The target is a DUF1573 domain-containing protein from Hymenobacteraceae, and the sequence used here may be just one domain of it. The site of interest is made mostly of loops, with a small contribution from strands, and mixes nonpolar side chains with charged ones.

Target sequence: MKKFIGAALFLFGAGSTMAQSTPPPSAAVPSRSDSSTVSTPVVPAGPSIVFEEQKFDFGDIRQGEVVQHTFRFTNNGSQPLVISNVRTTCGCTATDYPKKPVMPGETASITARFNSAGKRGQQNKVITIDSNALQGSTQVLIITKVTAAN

Starting minibinder, 66 residues: SPPSFTKEEYERLYEEFREMMREARRRRGEGRRRRREREEEEPFTKEEAEMFERYIRRKMEERFRQ

Here is the predicted structure of the unmutated complex.
Amino acid sequence: MKKFIGAALFLFGAGSTMAQSTPPPSAAVPSRSDSSTVSTPVVPAGPSIVFEEQKFDFGDIRQGEVVQHTFRFTNNGSQPLVISNVRTTCGCTATDYPKKPVMPGETASITARFNSAGKRGQQNKVITIDSNALQGSTQVLIITKVTAAN
Amino acid sequence: SPPSFTKEEYERLYEEFREMMREARRRRGEGRRRRREREEEEPFTKEEAEMFERYIRRKMEERFRQ
Repeated sequence: MKKFIGAALFLFGAGSTMAQSTPPPSAAVPSRSDSSTVSTPVVPAGPSIVFEEQKFDFGDIRQGEVVQHTFRFTNNGSQPLVISNVRTTCGCTATDYPKKPVMPGETASITARFNSAGKRGQQNKVITIDSNALQGSTQVLIITKVTAAN
Repeated sequence: SPPSFTKEEYERLYEEFREMMREARRRRGEGRRRRREREEEEPFTKEEAEMFERYIRRKMEERFRQ
């Protein structure tokens, strides 16, 4: 009879009362009219970083090899893009990146180097680019499979 | 769309900003660094990047507001 005690006023605390945000605003964006008539380029109102590719697969490499790849990007925004740091999840991956601002419309690159010594099997290394870009954090990925040398 | 700075103007403003930062350090007694060989460009810290973006916005406002 008094189980609702355990319910602890579910209705109160749980306040699911309106916890369920109603809804699904989803349908609200069903579609747009879009006879978007011309493809005018839209320039973002701040720094913006666009990579030509966001991942690169070295394929199979032998343990002990050092491999590198260069990720090219463009600042397609309207303000200078400044990279303050580029981070990796392990010391086996080193990066080189522009230290000066990348001006609107310019391209630049980040070079990533992976040292496979002491590694084996599938490797997925995320490289995080810290910048003032409107996108916030941006990431690129290196993929490889390290096979043991005979 | 509103005009923006040219590439050369952005580069000049960047150099001006660097000079301002260097001068500020010098006034605090930090300017005589042991590093006197070719000045190597150090990456901006996150805070410096934010300051630079604000500097650029201020310059745009000055240019385009009269």

All structures and effects on binding described here are inferred by computation, not observed in an experiment.

In the starting model, the binder's first helix lays Tyr10 against target Pro80, Met103 and Pro104, and Tyr14 against target Lys100 and Pro101, while its Lys7 forms a salt bridge with target Glu106. In a binder loop, Pro43 meets target Tyr97 and Lys99, and Phe44 meets target Val82. The second helix adds Ala49, Phe52 and Ile56, which between them cover target Pro80, Val82 and Pro101. Each round makes one or more swaps in the current lead, the best binder so far.

What happens when p.Glu11Arg reverses a charge on the binder's first helix?

Prediction: The design ranks better and becomes the current lead. Binder Glu11 sits near another negative side chain, target Glu106, whereas the arginine only brushes target Met103. Relief of that repulsion is a likely reason for the gain. Elsewhere, binder Lys7 gains contact with target Met103, and binder Ile56 loses contact with target Pro80.

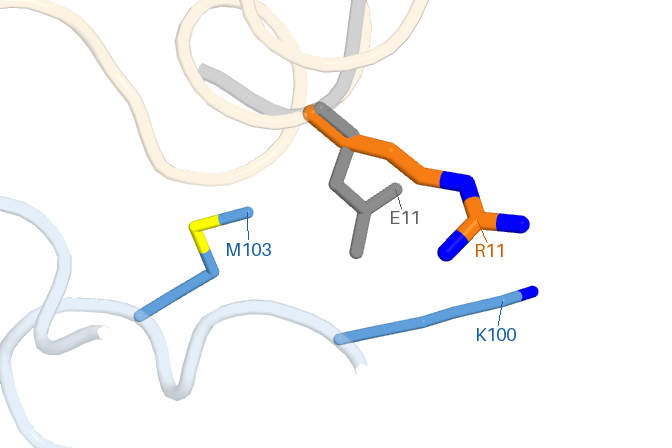
The p.Glu11Arg swap, with the old side chain in gray overlaid on the new pose, the new one in orange, and target Lys100 and Met103 in blue. Each close-up shows one of several predicted models, with close polar atoms joined by dashes; the description keeps to bonds found in a majority of the models.

How does the binder respond to p.Ser1Phe, an aromatic ring at its N-terminus?

Prediction: Predicted binding is far weaker, so serine stays. Binder Ser1 has no stable contact with the target, yet the variant cannot be placed with confidence. The contacts do not explain the loss.

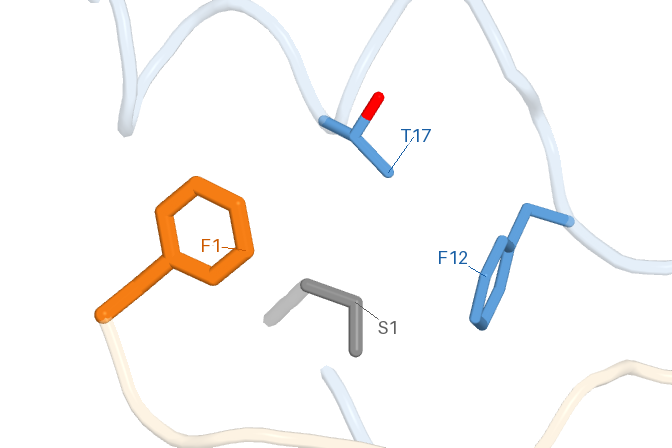
The p.Ser1Phe variant overlaid on the earlier pose, with target Phe12 and Thr17.

What does p.Glu8Trp do in the first helix?

Prediction: The ranking is essentially unchanged, and the swap is not kept. Neither side chain engages the target steadily, so the large ring apparently has nothing to settle against.

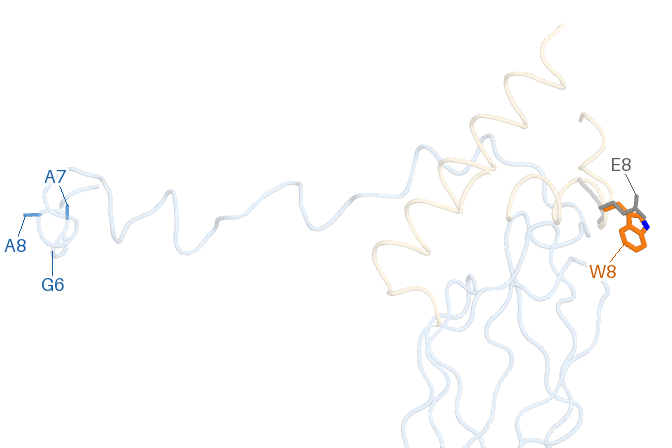
The p.Glu8Trp swap, shown with target Gly6, Ala7 and Ala8.

What follows if p.Tyr10Met trades a ring on that helix for a flexible chain?

Prediction: This is predicted to impair binding severely, and the current lead stands. Binder Tyr10 rests on target Pro80, Met103 and Pro104 and hydrogen-bonds to the backbone of target Ser78. Methionine gives no reliable pose. It lacks both ring and hydroxyl, so this round alone cannot tell which matters.

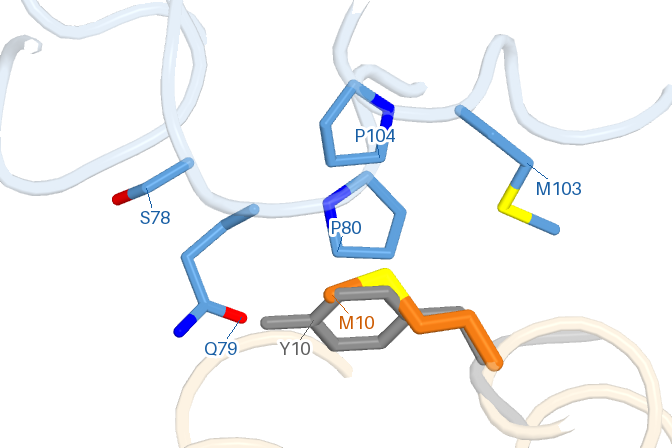
The p.Tyr10Met swap beside target Ser78, Gln79, Pro80, Met103 and Pro104.

And what of p.Tyr10Phe, the same ring without its hydroxyl?

Prediction: Predicted binding is stronger, and phenylalanine is carried forward. The hydrogen bond to target Ser78 disappears, but the contacts with Pro80, Met103 and Pro104 remain. The ring therefore seems to be the useful part. A hydroxyl must shed water to enter an interface, and its hydrogen bond may not repay that cost here.

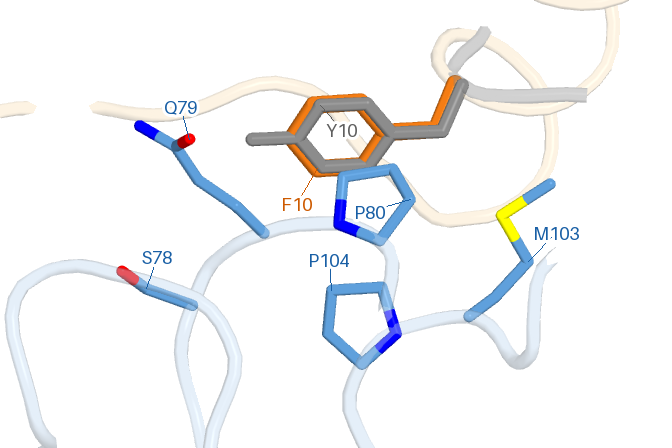
The p.Tyr10Phe swap beside target Ser78, Gln79, Pro80, Met103 and Pro104.

How does a polar amide fare at that position, in p.Phe10Gln?

Prediction: It ranks far worse and is dropped. Where the ring covers target Pro80, Met103 and Pro104, glutamine yields no dependable arrangement. An amide is probably a poor partner for this nonpolar patch.

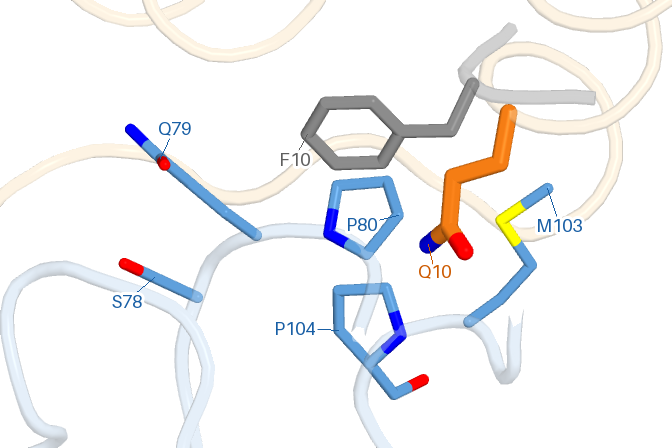
The p.Phe10Gln swap with target Ser78, Gln79, Pro80, Met103 and Pro104.

What is the effect of p.Glu40Phe, which replaces a loop charge with a ring?

Prediction: The swap is predicted to impair binding greatly, so glutamate remains. Neither residue holds a steady contact with the target, which leaves the cause unclear.

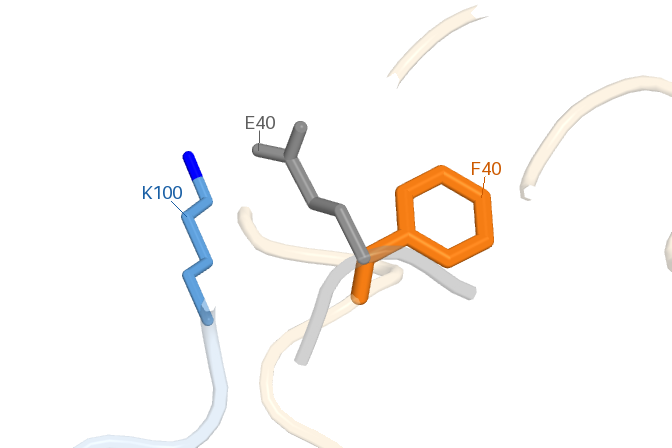
The p.Glu40Phe swap, shown with target Lys100.

What if p.Ser1Glu puts a negative side chain at the binder's N-terminus?

Prediction: The variant ranks far worse and is set aside. As with phenylalanine here, no trustworthy pose emerges, although the serine has no lasting target contact to lose.

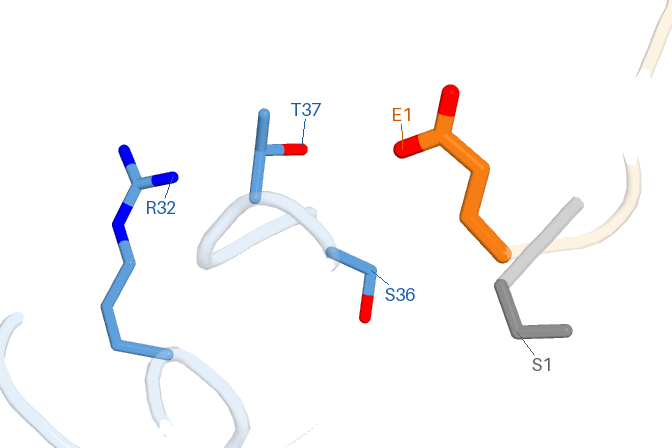
The p.Ser1Glu swap, shown with target Arg32, Ser36 and Thr37.

How does the binder's loop take to p.Pro43Gln?

Prediction: Predicted binding is weaker, and proline is retained. Binder Pro43 lies against target Tyr97 and Lys99, while glutamine keeps only the lysine contact. Proline pairs well with aromatic rings and restricts the backbone, so losing the tyrosine contact or loosening the loop could account for the decline.

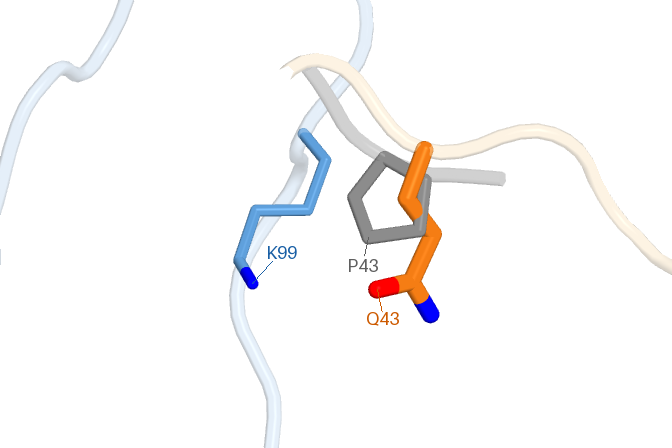
The p.Pro43Gln swap near target Lys99, with the old binder overlaid on the new pose.

Does p.Ser1Gln, an uncharged polar swap at the N-terminus, make a difference?

Prediction: It ranks worse, though less drastically than the earlier swaps here, and serine stays. Neither residue touches the target consistently, so the interface again offers no explanation.

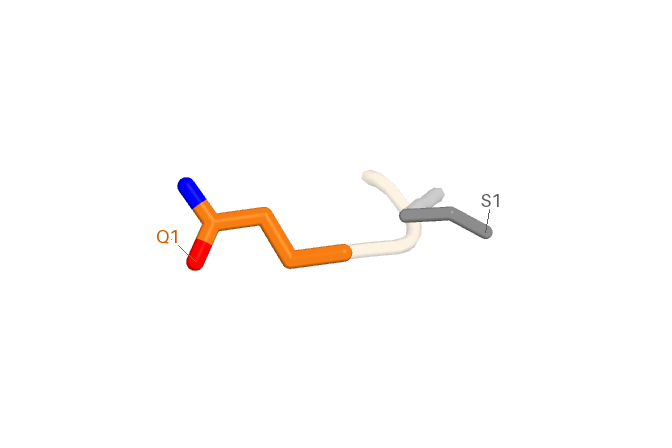
The p.Ser1Gln swap, with the old binder overlaid on the new pose and no target residue near enough to draw.

What comes of p.Tyr14Glu/p.Thr45Ser/p.Phe52Tyr, which alters the first helix, the loop and the second helix together?

Prediction: The combination is predicted to impair binding, and none of it is kept. Binder Glu14 still reaches target Pro101 but loses the tyrosine's contact with target Lys100. Binder Ser45 grazes target Ser84 as threonine does, and binder Tyr52 preserves the contacts with target Pro80, Val82 and Pro101. Binder Ser4 also gains a hydrogen bond to the backbone of target Ser78, and binder Ile56 meets target Gln79. Reduced packing at position 14 is a plausible cause, but the swaps are not tested separately.

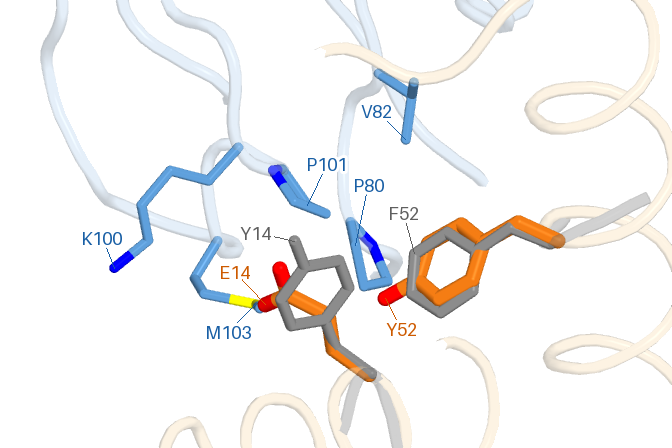
The p.Tyr14Glu/p.Phe52Tyr swaps with target Pro80, Val82, Lys100, Pro101 and Met103, the old binder overlaid on the new pose.

What happens when p.Phe10Ala puts a methyl group in place of the first-helix ring?

Prediction: Predicted binding is much weaker, so the current lead is unchanged. The model finds no convincing placement. Alanine is presumably too short to span target Pro80, Met103 and Pro104 as phenylalanine does.

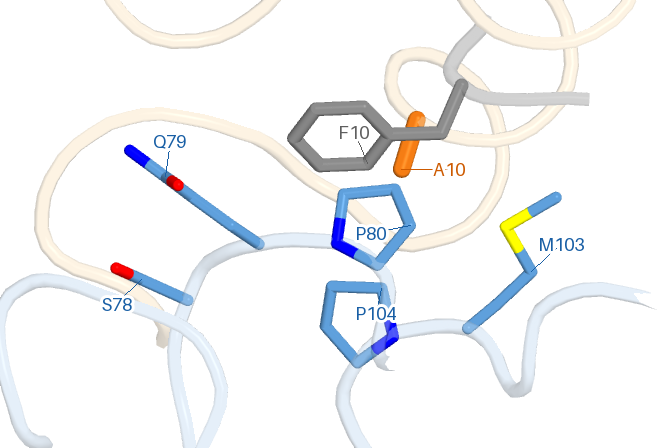
The p.Phe10Ala swap with target Ser78, Gln79, Pro80, Met103 and Pro104.

How does a larger aromatic do one helical turn along, in p.Tyr14Trp?

Prediction: It ranks far worse, and tyrosine stays. Binder Tyr14 fits against target Lys100 and Pro101, whereas the tryptophan variant has no reliable pose. Its double ring may be the wrong size or shape for that surface.

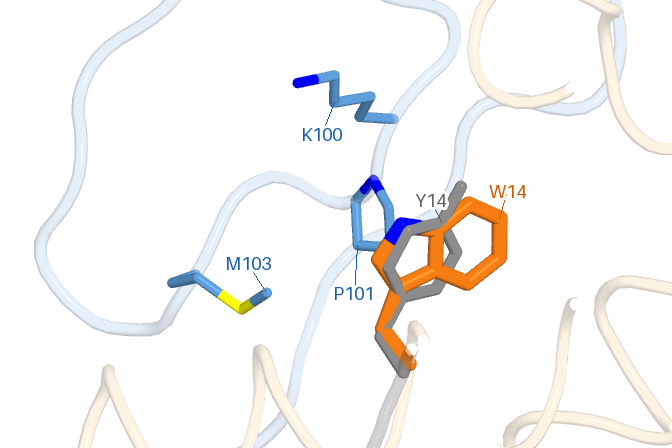
The p.Tyr14Trp swap beside target Lys100, Pro101 and Met103.

What about p.Phe10Ile, which offers the target a branched nonpolar side chain?

Prediction: This is predicted to impair binding sharply and is discarded, with no well-defined complex emerging. Taken with methionine, glutamine and alanine, it suggests that target Pro80, Met103 and Pro104 favor a flat aromatic face, and that being nonpolar is not enough.

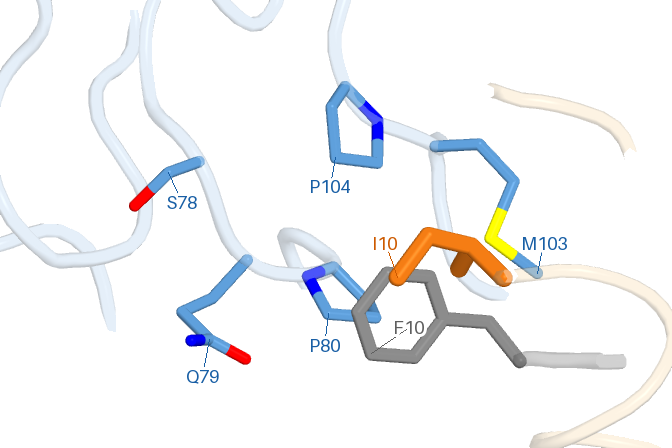
The p.Phe10Ile swap with target Ser78, Gln79, Pro80, Met103 and Pro104.

What does the same branched side chain do on the second helix, in p.Ala49Ile?

Prediction: It is predicted to improve binding and joins the current lead. Binder Ala49 contacts only target Val82, while isoleucine also reaches target Ser84 and Asn132. Binder Glu53 gains a hydrogen bond to that asparagine too. The larger side chain seems to fill space that alanine leaves empty.

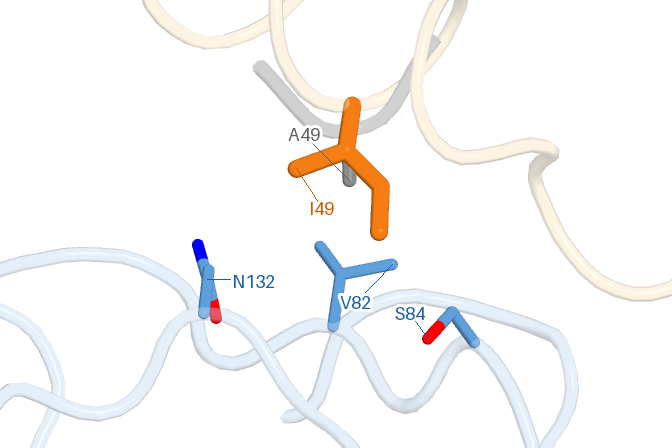
The p.Ala49Ile swap beside target Val82, Ser84 and Asn132.

How does p.Glu19Pro/p.Glu40Asp/p.Arg65Leu fare, with a swap in each helix and a shorter acid in the loop?

Prediction: The design ranks better, and all three swaps are kept. Binder positions 19 and 65 make no steady target contact before or after. Binder Glu40, which by now skims target Lys99 and Lys100, becomes an aspartate that sits against Lys100 and forms a salt bridge with it. That pairing is a plausible source of the gain, but no variant isolates it. Proline usually disturbs helices, and this result does not show that it helps by itself.

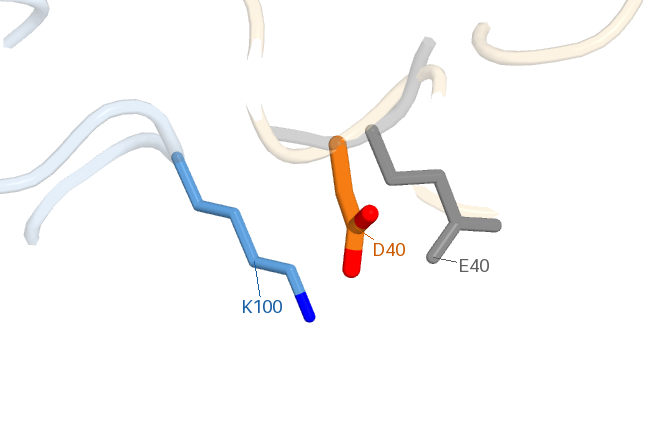
The p.Glu40Asp swap beside target Lys100.

The best design overall carries p.Tyr10Phe/p.Glu11Arg/p.Glu19Pro/p.Glu40Asp/p.Ala49Ile/p.Arg65Leu. It ranks far better than the starting binder, and its interface is predicted with confidence.

Final sequence: SPPSFTKEEFRRLYEEFRPMMREARRRRGEGRRRRREREDEEPFTKEEIEMFERYIRRKMEERFLQ

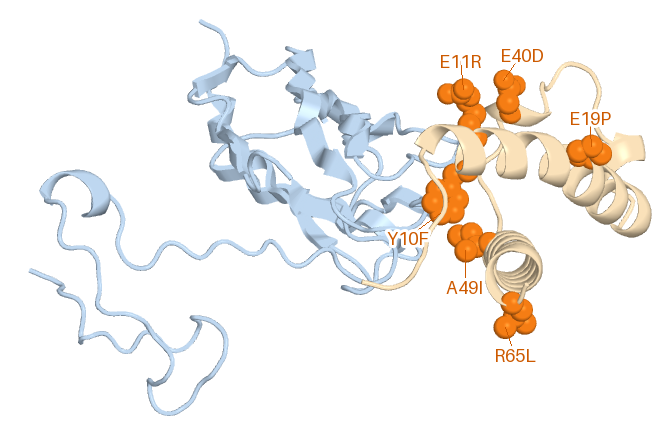
The whole final complex, with the target in pale blue, the binder in pale orange and side chains that differ from the start as orange spheres.

For this target, the predictions favor a binder that covers the nonpolar surface formed by target Pro80, Val82, Pro101, Met103 and Pro104 with aromatic rings. On the binder, that means phenylalanine at position 10, with tyrosine second best, alongside Tyr14, Phe44 and Phe52, although the last two are never varied alone. They also favor binder Pro43 against target Tyr97, and the bulk of binder Ile49 reaching from target Val82 to Ser84 and Asn132.

Around this core, the best model places binder Lys7 by target Glu106, Arg11 on target Met103, Asp40 at target Lys100, Glu53 at target Asn132 and Ile56 on target Pro80. The predictions argue against an acid at binder position 11, a nonaromatic residue at 10, tryptophan at 14 and glutamine at 43. They also favor keeping binder Ser1 and avoiding phenylalanine at 40, for reasons the contacts do not reveal.